Side-chain swaps in a minibinder against the ovochymase-2 CUB domain

The target is a CUB domain of human ovochymase-2. Its binding site is a patch of strands and neighboring loops, where hydrophobic side chains lie beside a lysine and exposed backbone groups.

Target sequence: CSYLTVLFEEGLIQSLNYPENYSDKANCDWIFQASKHHLIKLSFQSLEIEESGDCTSDYVTVHSDVERKKEIARLCGYDVPTPVLSPSSIMLISFHSDENGTCRGFQATVSFI

Starting binder, a helical design of 88 residues: PHSAEEAIKVLRRAVELIPSIAGLLRVLIRLLERGDYEEAVDIGKGFVNQAKEFMKDESPEVKRHYYRLVKDLKEMIAFLEAEIAAEN

Folding the sequences together gives this model.
């Protein structure tokens, strides 16, 4: 995927082809916009993303704004993380992969809390 | 805190002291009031893990409130996990 998807309801997101390996050169963005009365929680059912130092090669990033000014998580590796909480009603989730090595990817649920 | 009632009091005080995360704290309060302890643990753990990021641009005074809150949340999580285990 190379497109931004904007979503106004809770839902599930996953890497392309999950549970098969993600492709190289992926750049996928999801923006979830809840109402002003809700905040957003991202909970992973699975995370298998090629590990790199500081998660700079293949990764999921999470921001609480659309301008990428407030990065609230940066994830890779094989451990399912604790839930990621946005203190705003916006969550921007980005998946990136480089040209080397791929893994199963991720599956996560976005909840408005 | 060693009870849901004490946890709620701690969280309400934190809402006043740390406005930037008041929304997340109010979610925790609501969950405790409803007895949704599994969800409260889930969100509490997320908060504890993200606390350094949440406070990175805050004043030293506000950071002191964050440190106290993190300690209280860890105690709350432990208490709630024991309650959940006793019920299951």

All structures and changes in binding described here are computed, not measured. The binder meets the target through its second and third helices. Each trial makes a swap in the incumbent, the best binder so far, and is judged against it.

Trial 1. Binder L24, in helix 2, rests against target L39, L85 and P87. What does L24I do?

Prediction: Predicted binding is essentially unchanged, and the incumbent stays. Isoleucine keeps target L85 and P87 but loses L39, which suggests that a similar hydrophobic side chain covers enough of this patch.

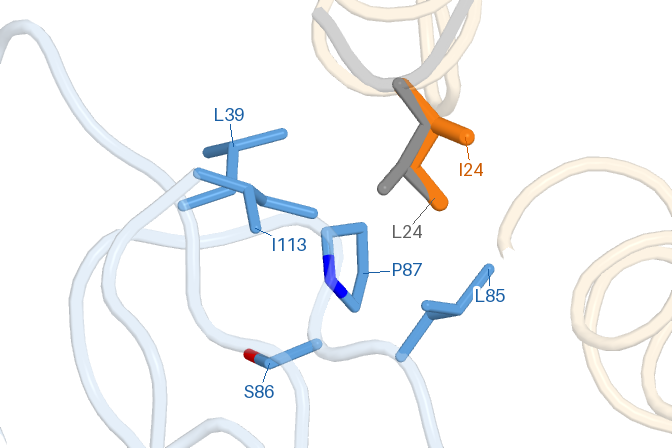
L24I near target L39, L85, S86, P87 and I113, with the old side chain gray, the new one orange and target residues blue. Each close-up shows one of several predicted models, with close polar atoms joined by dashes; the discussion ignores those that don't recur across predictions.

Trial 2. Binder F54, in helix 3, lies against target P87. How does F54N fare?

Prediction: It ranks far lower, and no reliable bound arrangement emerges. Aromatic rings often sit well against proline, and a small polar amide is probably a poor substitute.

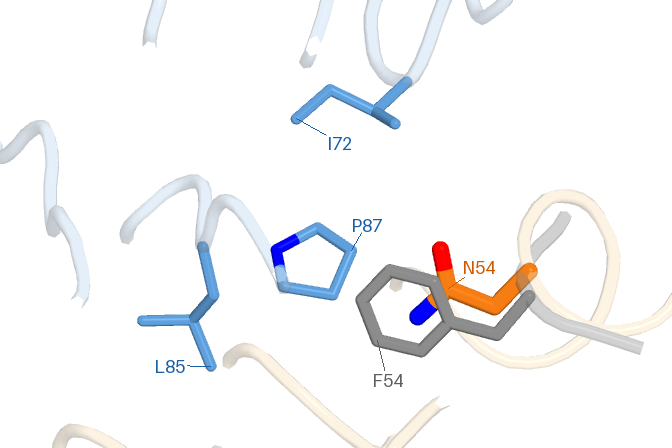
F54N beside target I72, L85 and P87.

Trial 3. In helix 2, binder V27 contacts target I113. What follows from V27M?

Prediction: Predicted binding is much weaker, and the binder's placement becomes uncertain. Methionine is also hydrophobic, so its extra length or flexibility may be the difficulty.

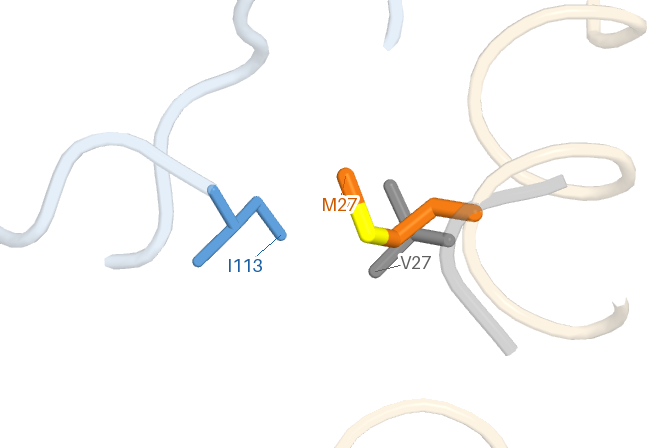
V27M next to target I113.

Trial 4. Binder Q50, in helix 3, lies over target V84 and L85 and hydrogen-bonds to the L85 backbone. What is the effect of Q50M?

Prediction: The predicted effect is strongly negative, with no dependable model of the complex. Methionine has similar reach but no amide, so the missing backbone bond is a likely cause.

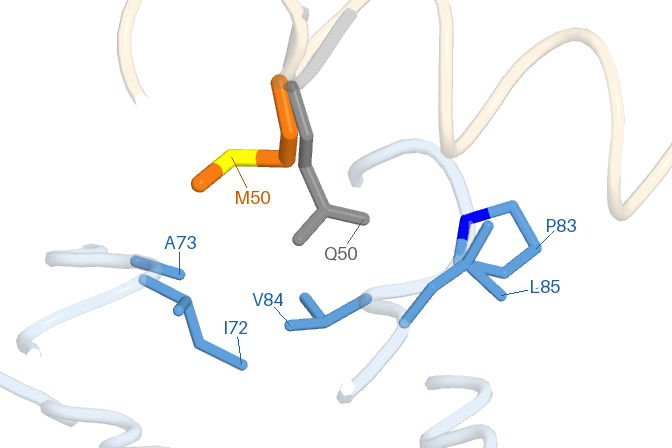
Q50M laid onto the earlier design's pose, with target I72, A73, P83, V84 and L85.

Trial 5. What happens when F54W enlarges the binder ring that meets target P87?

Prediction: This is predicted to impair binding severely, and the binder cannot be placed with confidence. Being aromatic is apparently not enough, and the indole may be too bulky here.

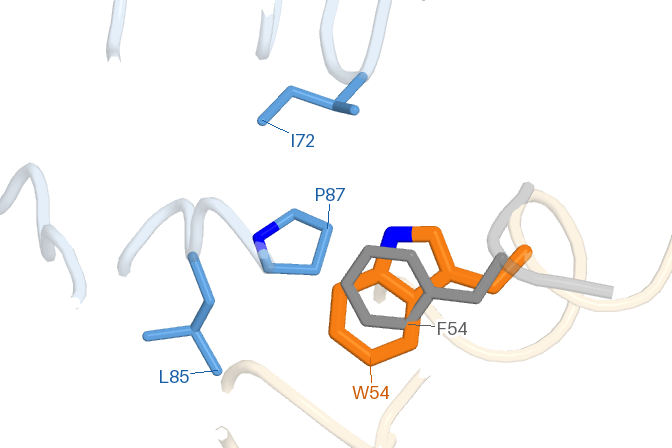
F54W with target I72, L85 and P87.

Trial 6. Binder D42, in helix 3, forms a salt bridge with target K41 and touches target P83. Where does D42V rank?

Prediction: It ranks about level and is not kept. Valine only grazes those residues, and binder I43 loses contact with target I113. The salt bridge seems dispensable, at least with valine in its place.

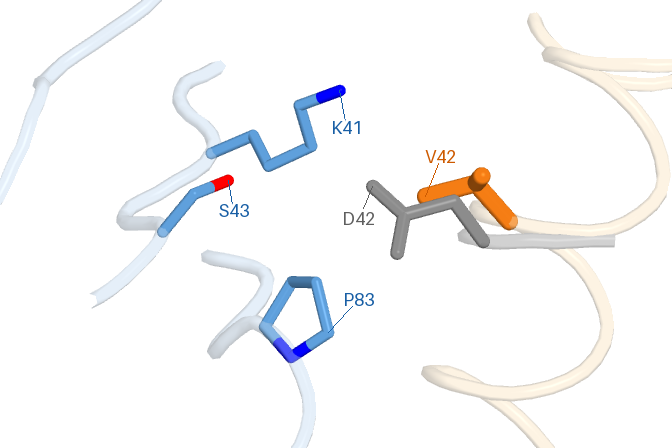
D42V near target K41, S43 and P83.

Trial 7. F54V trades the binder's ring at target P87 for a small branched side chain. What results?

Prediction: Predicted binding is greatly reduced, leaving the bound geometry unresolved. Taken with asparagine and tryptophan, valine suggests that phenylalanine's particular size and shape matter, beyond hydrophobicity alone.

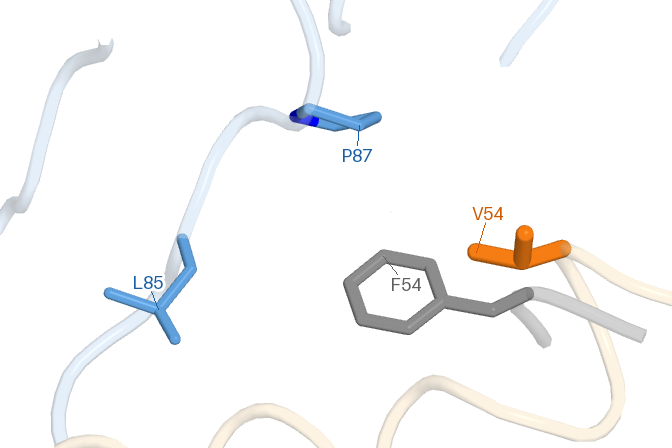
F54V beside target L85 and P87.

Trial 8. Binder F47, in helix 3, makes only glancing contact with target L85. How does F47L compare?

Prediction: It ranks far higher and becomes the incumbent. Leucine settles against target L85, binder L24 gains target S86, and binder I43 loses target I113. The smaller side chain probably lets the helices seat better on the strand.

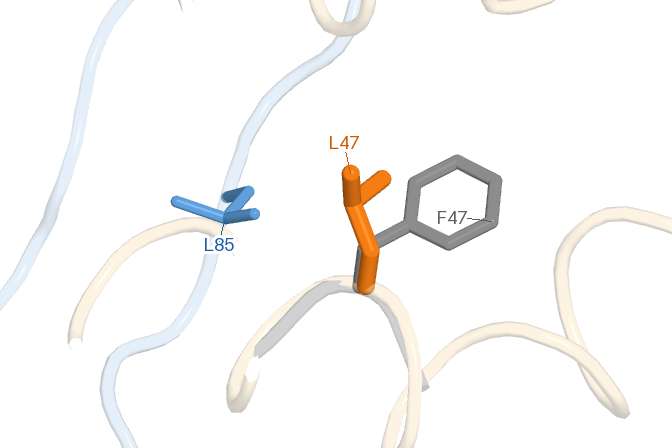
F47L next to target L85.

Trial 9. Binder L31, in helix 2, has no consistent contact with the target. What does L31T do?

Prediction: Predicted binding is much stronger, and the swap joins F47L in the incumbent. Threonine makes no lasting target contact either, while binder I43 loses its contact with target L85. The contacts do not explain the gain.

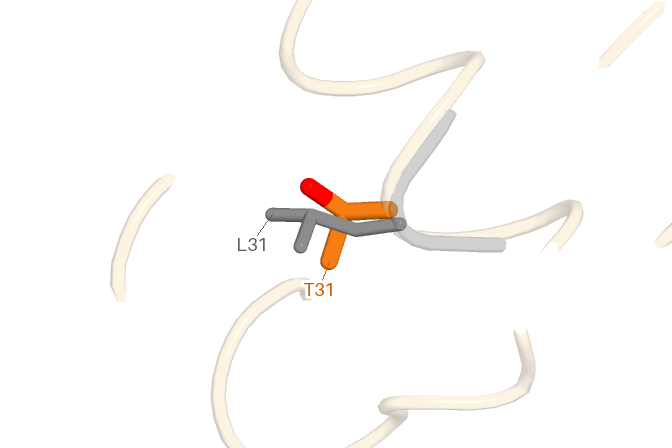
L31T, with no target residue close enough to be drawn.

Trial 10. Binder L24 now touches target L39, L85, S86 and P87. What comes of L24Y?

Prediction: The variant ranks far lower. Tyrosine hydrogen-bonds to the target S86 backbone and reaches target I113, as binder I43 again does, but it gives up target P87. The added contacts apparently cannot offset a poorer fit at the proline.

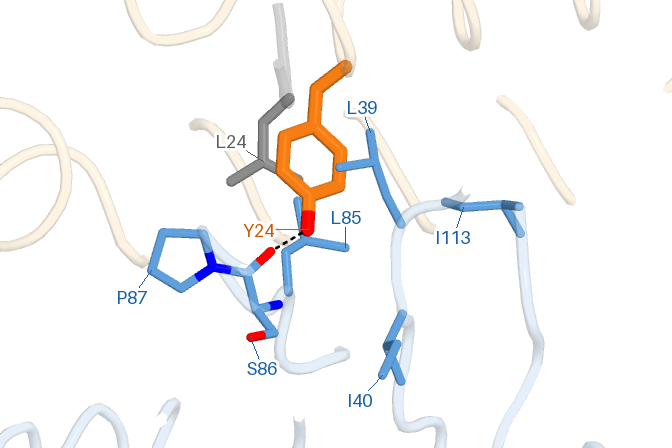
L24Y among target L39, I40, L85, S86, P87 and I113.

Trial 11. Binder G46, in helix 3, just brushes target P83 and L85. What happens with G46M?

Prediction: The swap is predicted to impair binding greatly. Methionine contacts target K41, P83 and L85, and binder E53 meets target I72. However, the salt bridge from binder E39 to target K41 disappears, as does the hydrogen bond from binder N49 to target T82. The added bulk probably displaces these neighbors where glycine allows a close approach.

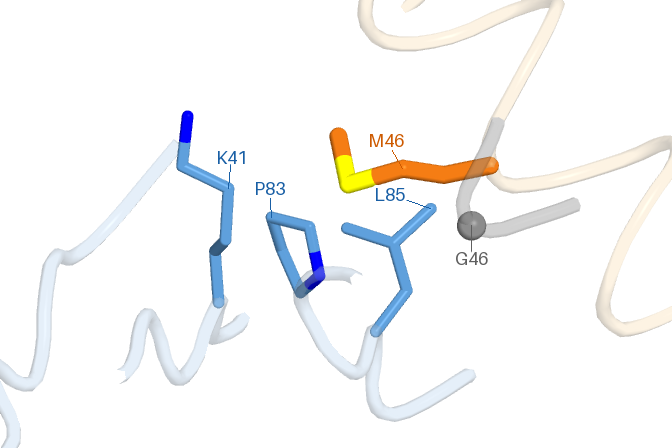
G46M with target K41, P83 and L85.

Trial 12. Binder L47 sits against target L85. How does L47V fare?

Prediction: Predicted binding is weaker. Valine hardly reaches target L85. Since phenylalanine also meets that residue poorly, leucine seems to offer a suitable length and shape between the two.

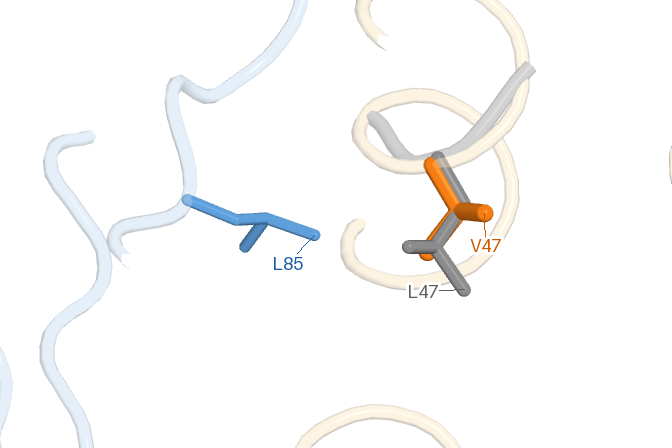
L47V beside target L85.

Trial 13. Binder N49, in helix 3, hydrogen-bonds to target T82. What is the effect of N49K?

Prediction: The predicted effect is large and negative. Lysine instead forms a salt bridge with target E9, and the binder shifts. The new charge pair may draw it away from a better overall fit.

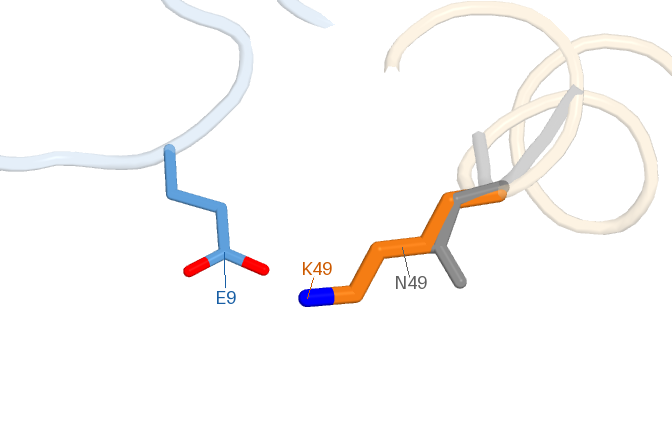
N49K and target E9, with the old binder laid onto the new pose.

Trial 14. Binder D42 still pairs with target K41 and touches target P83. Where does D42T rank?

Prediction: It ranks far lower, without a trustworthy bound arrangement. Lost charge alone is an unlikely explanation, because the similarly shaped valine is tolerated. That swap is made in a different incumbent, however, and the cause remains unclear.

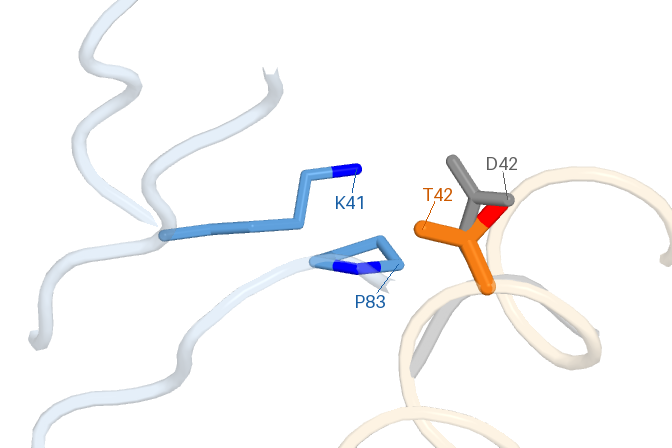
D42T laid onto the earlier design's pose, near target K41 and P83.

Trial 15. Binder S20, in a loop, lightly skims target P87. What does S20Y do?

Prediction: Predicted binding is sharply reduced, although tyrosine now lies against target P87. That contact does not account for the result; perhaps the binder's loop accommodates a large ring poorly.

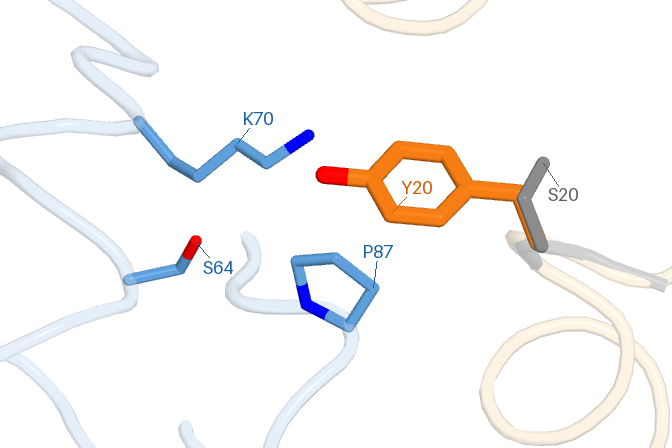
S20Y near target S64, K70 and P87.

Trial 16. L24N puts an amide where the binder's leucine meets target L39, L85, S86 and P87. What follows?

Prediction: Predicted binding is far weaker. Asparagine keeps target L39 and hydrogen-bonds to the S86 backbone, but loses L85 and P87. As with tyrosine, this bond seems a poor trade for hydrophobic contact with the proline, which isoleucine preserves.

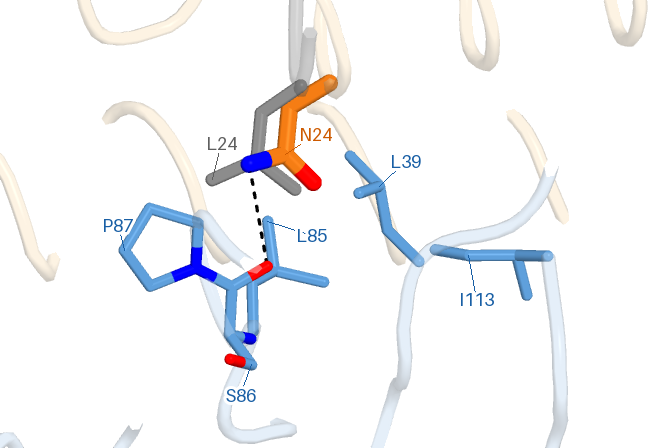
L24N among target L39, L85, S86, P87 and I113.

Trial 17. Binder Q50 contacts target V84 and L85, bonding to the latter's backbone. How does Q50Y compare?

Prediction: It ranks much lower. Tyrosine finds no stable partner on the target, the binder moves, and binder L47 loses target L85. Together with the methionine result, this points to glutamine's amide as an anchor.

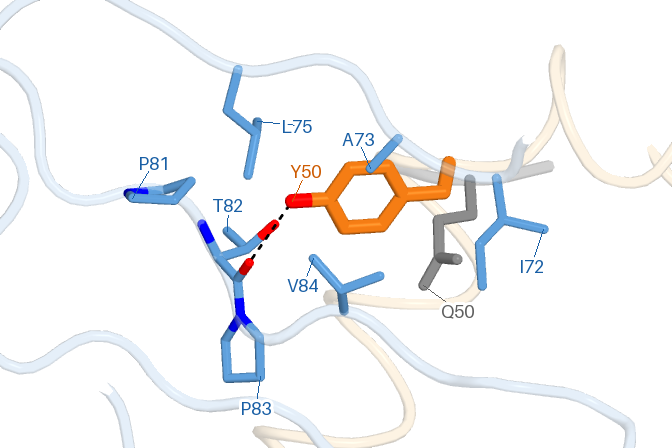
Q50Y with target I72, A73, L75, P81, T82, P83 and V84.

Trial 18. What happens when N49Y replaces the binder amide that hydrogen-bonds to target T82?

Prediction: The predicted effect is roughly neutral, so asparagine stays. Tyrosine leans against target T82, and this packing may compensate for the lost hydrogen bond.

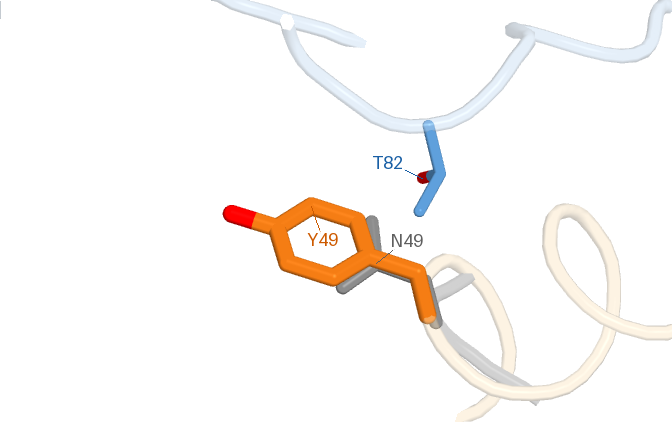
N49Y next to target T82.

Trial 19. Binder E53, in helix 3, makes only faint contact with target E71 and I72. What comes of E53Y?

Prediction: Predicted binding is greatly improved, and the variant becomes the incumbent. Tyrosine lies along target E71, I72 and A73 and hydrogen-bonds to the R74 backbone. Binder K45 also gains contact with target T82, and binder Q50 bonds to the target I72 backbone. The ring probably helps by extending the interface, and removing a negative charge near target E71 may contribute.

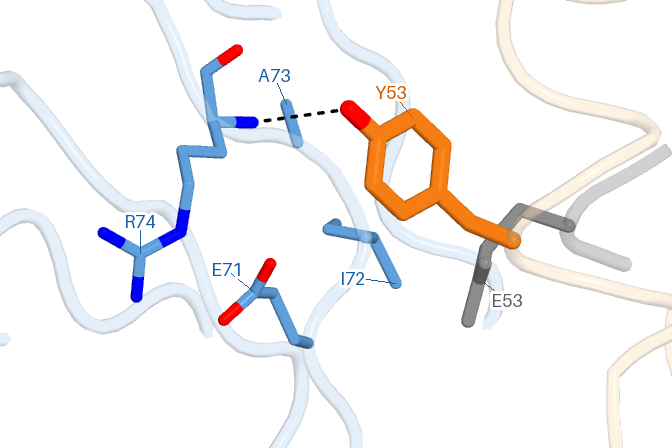
E53Y beside target E71, I72, A73 and R74.

The best design overall is L31T/F47L/E53Y. It ranks far higher than the starting binder, and its interface is predicted with confidence.

Final sequence: PHSAEEAIKVLRRAVELIPSIAGLLRVLIRTLERGDYEEAVDIGKGLVNQAKYFMKDESPEVKRHYYRLVKDLKEMIAFLEAEIAAEN

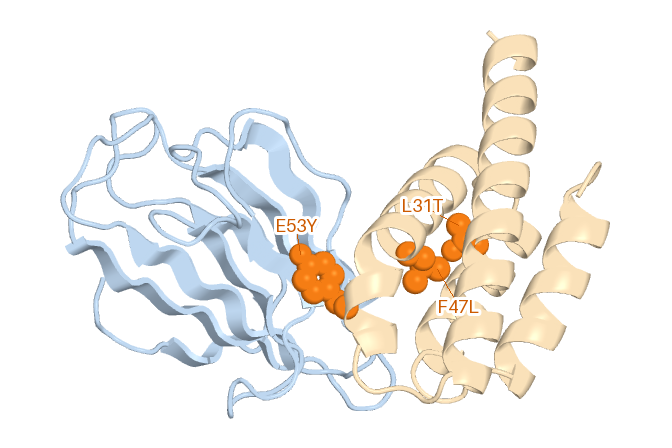
The whole final complex, with the target pale blue, the binder pale orange and side chains that differ from the start as orange spheres.

The predictions favor closely fitted hydrophobic side chains over the target's L85, P87 and I113. On the binder, that means leucine or isoleucine at 24, valine at 27, leucine at 47 and phenylalanine at 54. They also favor side chains that combine packing with hydrogen bonds to the target backbone, namely glutamine at 50 and tyrosine at 53.

Around this core, binder E39 and D42 pair with target K41, although valine is tolerated at 42 in the starting design. Binder K45 and N49 meet target T82, with tyrosine an acceptable alternative at 49. Threonine is preferred to leucine at binder position 31, for reasons the contacts leave open.

The predictions argue against bulk at binder positions 20 and 46, methionine at 27, threonine at 42, lysine at 49, and every replacement tried at 50 and 54. They also disfavor gaining a hydrogen bond at 24 at the expense of contact with target P87. New contacts appear most useful when they leave the existing fit on the target's L85 and P87 intact.